Biochemist: A tryptophan sits on a strand beside the helices of this site. What protein is it in, and what faces it?

Structural biologist: The target is a stress-response A/B barrel domain-containing protein from Tremellomycetes, possibly just one domain of it, and the binder is a nanobody. All structures and binding outcomes here are computed from models, not measured.

Biochemist: The target sequence is: MGKIIHIVLWKLKGNHEVAKEAISALYKVPGAESMKLGPPLIDARAKGFNWGLYSVFSSSEALQKYAVSEEHVKVVENNVKPNIEDILAYDFELDA

The starting nanobody, numbered sequentially along its chain, is: EVQLVESGGGLVQAGGSLRLSCVASGIDISSEWLAWYRQPPGNERDWVATIIGDETLYADSVKGRFTVSRDNAKNTLYLQMNSLEPEDTATYYCWDPNRYIWGQGTLVTVSS

This is the structural model for those sequences.
Amino acid sequence: MGKIIHIVLWKLKGNHEVAKEAISALYKVPGAESMKLGPPLIDARAKGFNWGLYSVFSSSEALQKYAVSEEHVKVVENNVKPNIEDILAYDFELDA
Amino acid sequence: EVQLVESGGGLVQAGGSLRLSCVASGIDISSEWLAWYRQPPGNERDWVATIIGDETLYADSVKGRFTVSRDNAKNTLYLQMNSLEPEDTATYYCWDPNRYIWGQGTLVTVSS
């Protein structure tokens, strides 16, 4: 199996700087080969999504283990979910 | 609008079997990433099993005893639990990692 690109887009609610800081807790969750958070370059094309995650996993199994890990679920419940009103997730396999 | 509803829980004797269902609405589960968790009384939720496409992964504690499957026609995820032990007593939840949605849970009690 090839590497997996895991993309998540959020619509933040409340104070956006507080939300971005809270969501940055994802950087401390182990499992990804790389992980970056950032804003859309062009708001008009982003359909209201205003914060995004790009991450790389070595395999589908690695992504699954990350997603179900205690560390990830805690960050989702405590830091991400309270600060968002919508989410779009998009995963695809990067061929080698 | 996406909802997950678990059912099939109940009281079962040790060594028995039970099949749980998670009925999805608002999504087509045929290629979805879904997981089963359980929360033993007084404890945190523990991961049980995951399915994405045709791939499955199981926690060591249930491997060989539990099987996850799906019925696309019924838009339903199943957890077949065999050789049940009292330690399997928990509320079982279905979870969508990509949408952050939990079901309401179904209670399984395994008596000795």

What happens with N98G and Y100F, both in the nanobody's CDR3?

Structural biologist: The design ranks far worse. Originally, binder N98 rests against target A89, while binder Y100 lies among target V76, V80, K81, I84 and I87, hydrogen-bonding to W10 and, through its backbone, to K81. The variant cannot be placed reliably, and the two edits' effects cannot be separated.

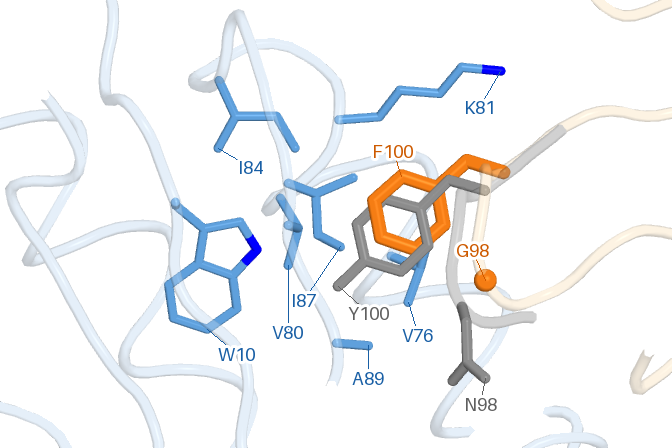
N98G and Y100F near target W10, I87 and A89, with old side chains gray, new ones orange and target residues blue. Each close-up shows one of several predicted models, with close polar atoms joined by dashes; a bond that most other predictions lack is treated as absent in the text.

Biochemist: What about L57I in CDR2 with Y100D?

Structural biologist: This also ranks far lower, with no dependable binding mode. Binder L57 originally touches target E61 and K65. Aspartate at 100 would bring charge into largely nonpolar surroundings, a plausible cost, though not an isolated one.

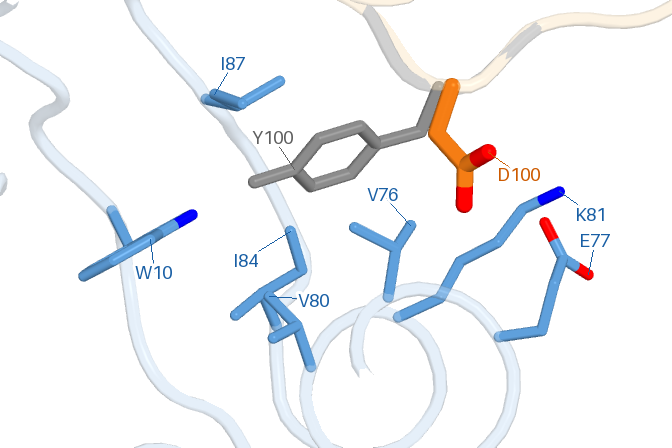
Y100D laid onto the earlier design's pose, near target W10, V76, V80 and I87.

Biochemist: And L57H?

Structural biologist: The ranking hardly moves. Histidine meets target Q64 instead of E61 and K65. Binder T50 gains a hydrogen bond to Q64 while I52 loses touch with it, so the exchanges may cancel. The starting design remains the running best.

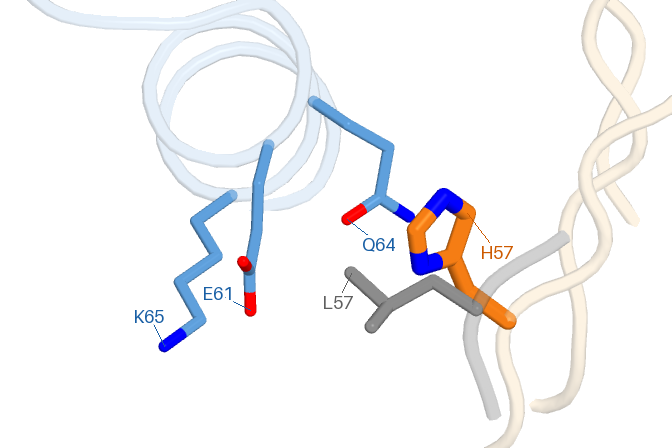
L57H with target E61, Q64 and K65.

Biochemist: How does R99Y in CDR3 fare?

Structural biologist: It ranks about the same. Arginine and tyrosine both just graze target I87.

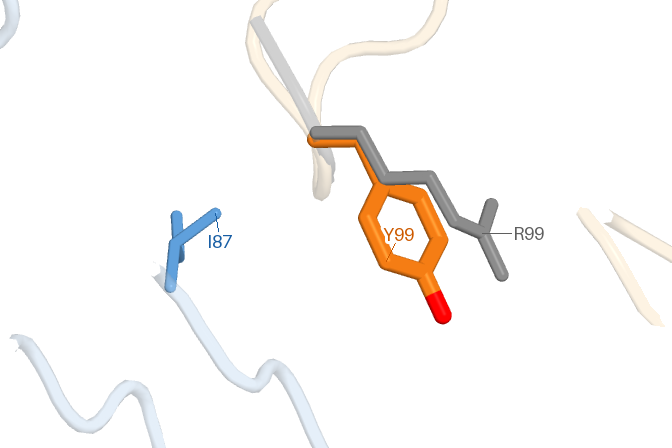
R99Y beside target I87.

Biochemist: And a small side chain there, R99S?

Structural biologist: Again, essentially no change. Serine also brushes I87, suggesting that neither size nor charge matters much here. R99 stays.

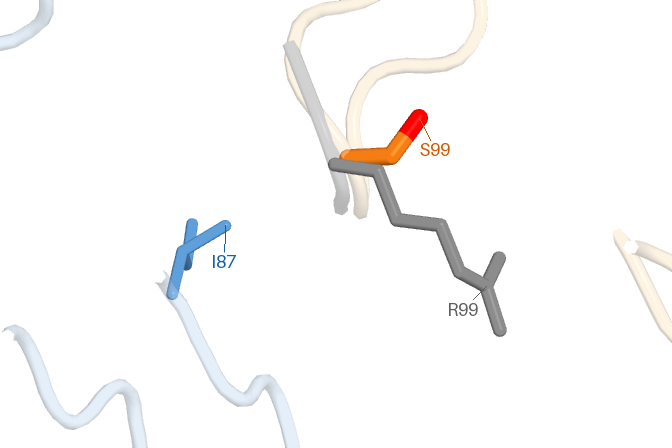
R99S beside target I87.

Biochemist: What does T50P do in CDR2?

Structural biologist: Predicted binding stays about level. Proline keeps threonine's contact with target Q64 and adds V68, but that brings no clear gain, so it is not kept.

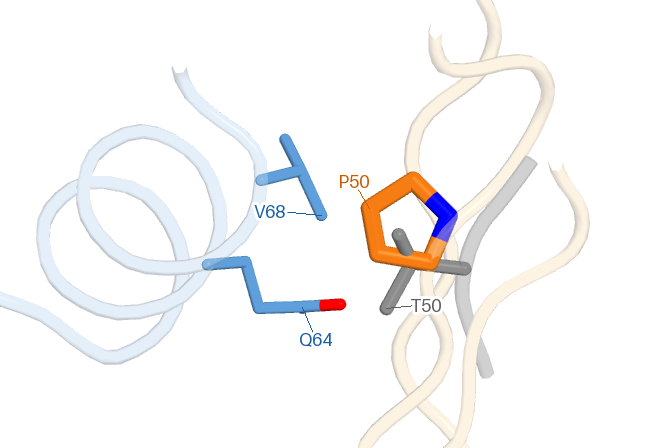
T50P with target Q64 and V68.

Biochemist: How about I52F in CDR2 together with N98D?

Structural biologist: The pair ranks better and becomes the running best. Phenylalanine lies against target Q64, as isoleucine does. Aspartate keeps the A89 contact but sits near the like charge of target D91. The larger ring might offer more surface, yet the contacts don't explain the gain, and neither edit can take the credit alone.

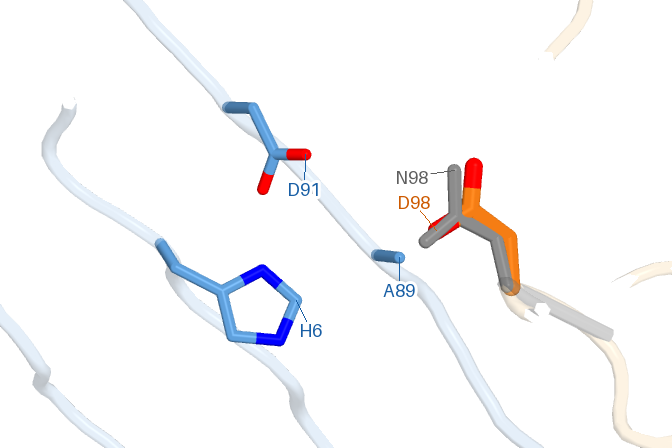
N98D with target H6, A89 and D91.

Biochemist: On that background, L57D?

Structural biologist: It is predicted to boost binding and is carried forward. Leucine, which in this background touches target Q64, gives way to a carboxylate that forms a salt bridge with target K65. That pairing may outweigh the loss of binder E55's hydrogen bond to target S60.

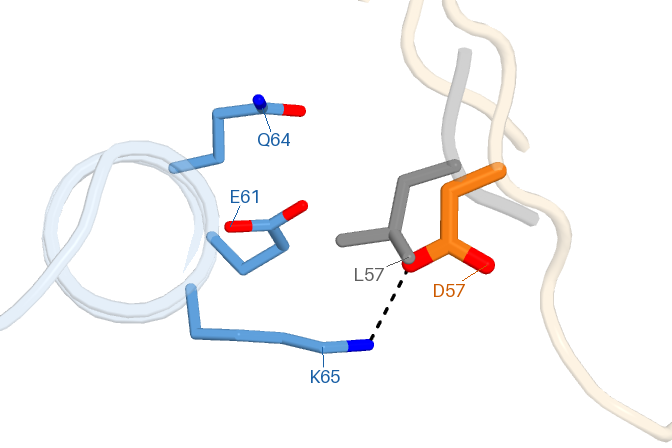
L57D with target E61, Q64 and K65.

Biochemist: Then D57Y, at the same position?

Structural biologist: It ranks higher still, making it the running best. The salt bridge goes, and the ring settles against target E61 and Q64. Binder T50 gains contact and a hydrogen bond with Q64, while F52 shifts from Q64 to S60. Polar side chains have carbon stretches that a ring can cover, and this arrangement seems to suit the helix better than the charge pair.

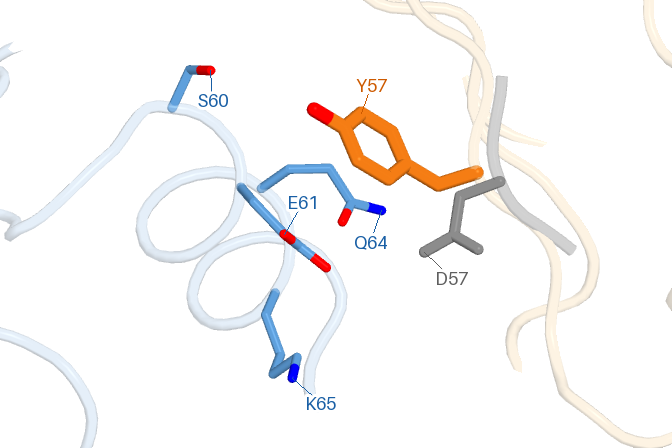
D57Y with target S60, E61, Q64 and K65.

Biochemist: What of D98A with Y100K?

Structural biologist: The design ranks far worse, and its position on the target is uncertain. The edits shorten the side chain facing target A89 and replace the ring by W10 with a flexible cation. Lysine probably suits that nonpolar patch poorly, though alanine could contribute.

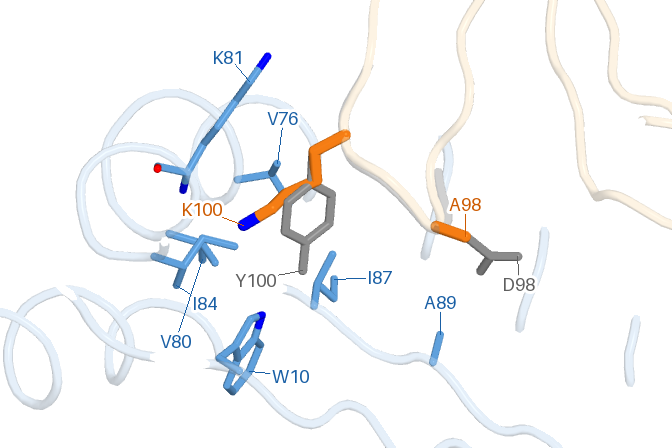
D98A and Y100K laid onto the earlier design's pose, near target W10, K81, I87 and A89.

Biochemist: And P97V in CDR3?

Structural biologist: That edit is expected to help, and it joins the running best. Proline has no consistent target contact, valine only skims target A67, and binder F52 loses its S60 contact. This hardly explains the gain; removing proline's backbone constraint may let the loop settle better.

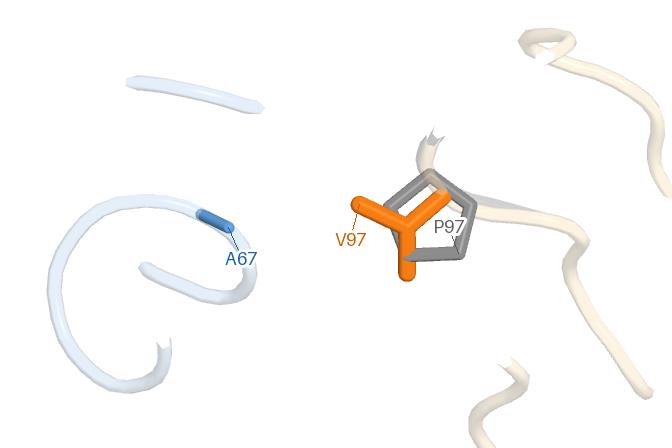
P97V beside target A67.

Biochemist: What happens with W33Y in CDR1 plus Y100N?

Structural biologist: It ranks far lower, with no trustworthy placement. In the running best, binder W33 covers target L63 and A67. Both edits shrink aromatic side chains that meet nonpolar surface, so either could be responsible.

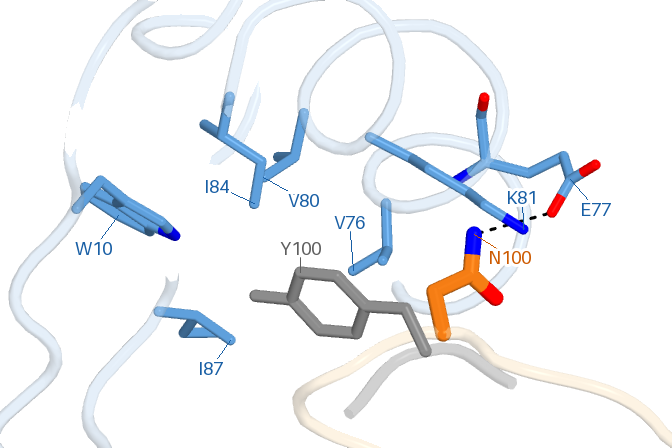
Y100N near target W10, V76, V80 and I87.

Biochemist: How do Y57L and V97A fare together?

Structural biologist: They are predicted to diminish binding. Leucine still reaches target E61 and Q64, but alanine loses the light touch on A67. Binder T50 gives up Q64, hydrogen bond included, for V68, and Y37 loses target V73. Regained contacts from binder F52 to Q64 and E55 to S60 apparently don't compensate. Either edit could be the cause.

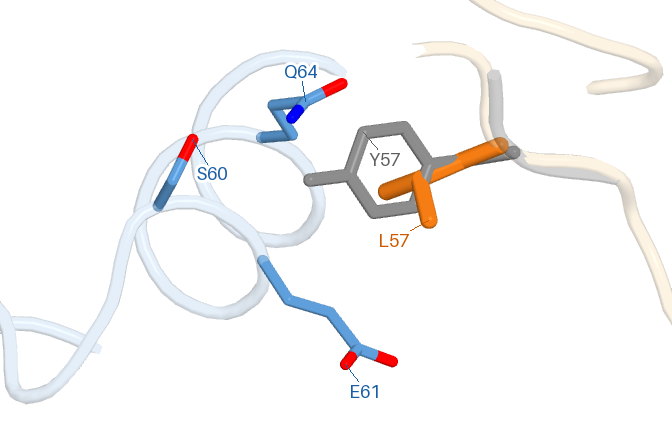
Y57L with target S60, E61 and Q64.

Biochemist: And Y57L with Y100F?

Structural biologist: This design ranks far worse. Leucine touches target E61 and K65, and binder T50 again loses Q64. Phenylalanine retains most of tyrosine's neighbors and the backbone bond to target K81, but loses I84 and the hydrogen bond to W10.

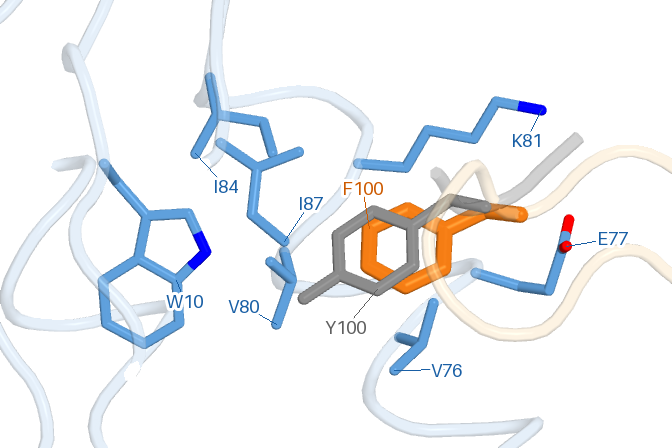
Y100F with target W10, V76, V80, K81, I84 and I87.

Biochemist: What does Y100F do alone?

Structural biologist: Even alone, it ranks far lower. The ring keeps all its packing partners and the backbone bond to target K81, but without a hydroxyl it cannot hydrogen-bond to W10. Elsewhere, binder Y37 loses target V73 and binder E55 gains a bond to S60. I infer that the bond to W10 is central, which fits the large drop in every design that replaces Y100.

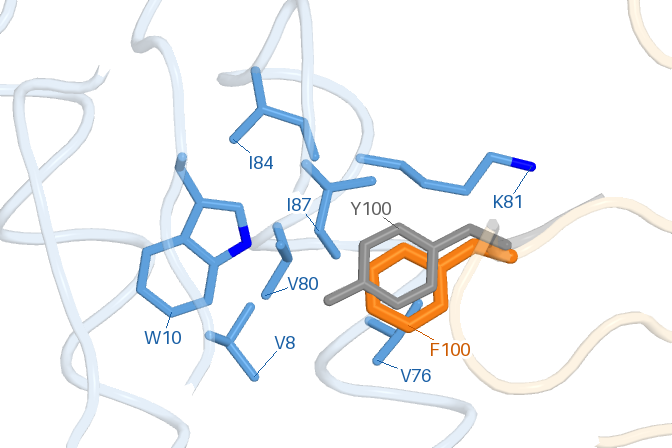
Y100F with target V8, W10, V76, V80, I84 and I87.

Biochemist: And Y57D?

Structural biologist: It is expected to hurt, so tyrosine stays. Aspartate leaves target E61 and Q64 and holds no lasting contact, even with K65. Binder T50 loses Q64, which F52 and E55 pick up instead. The earlier salt bridge thus appears to depend on context.

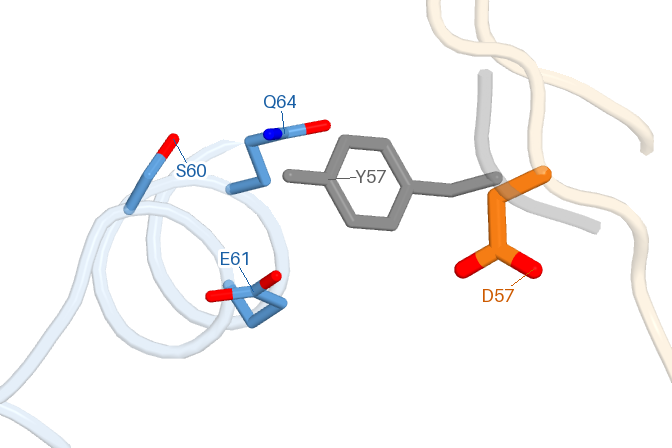
Y57D with target S60, E61 and Q64.

Biochemist: Which design is best overall?

Structural biologist: The one carrying I52F, L57Y, P97V and N98D. It ranks far better than the start, and its interface is predicted with confidence: EVQLVESGGGLVQAGGSLRLSCVASGIDISSEWLAWYRQPPGNERDWVATIFGDETYYADSVKGRFTVSRDNAKNTLYLQMNSLEPEDTATYYCWDVDRYIWGQGTLVTVSS

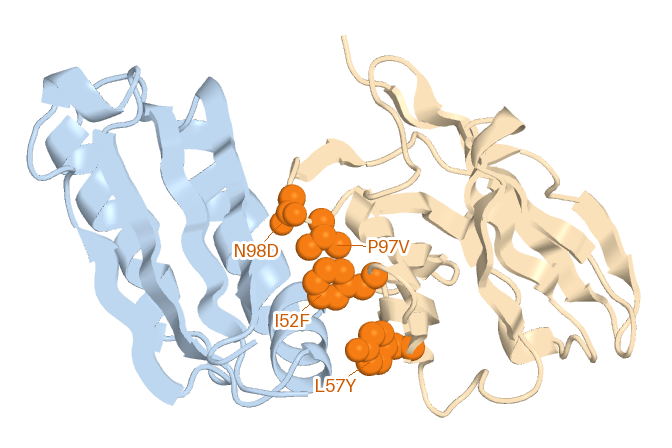
The final complex, with the target pale blue, the binder pale orange and side chains that differ from the start as orange spheres.

Biochemist: So what does this target want from a binder?

Structural biologist: Above all, the predictions favor tyrosine at binder position 100, with its ring among target V76, V80, K81, I84 and I87 and its hydroxyl reaching W10. They also favor tyrosine at 57, against target E61 and Q64, with binder T50 hydrogen-bonding to Q64. Valine is preferred over proline at 97, and F52 and D98 are supported only as a pair.

Binder aromatics carry much of the remaining modelled interface, although none is varied alone. W33 covers target L63 and A67, Y37 and W47 meet V68, Y37 and W95 meet V73, and W102 hydrogen-bonds to E77. Position 99 looks tolerant. The predictions argue against relying on a salt bridge from 57 to target K65, and most strongly against replacing Y100, even with phenylalanine.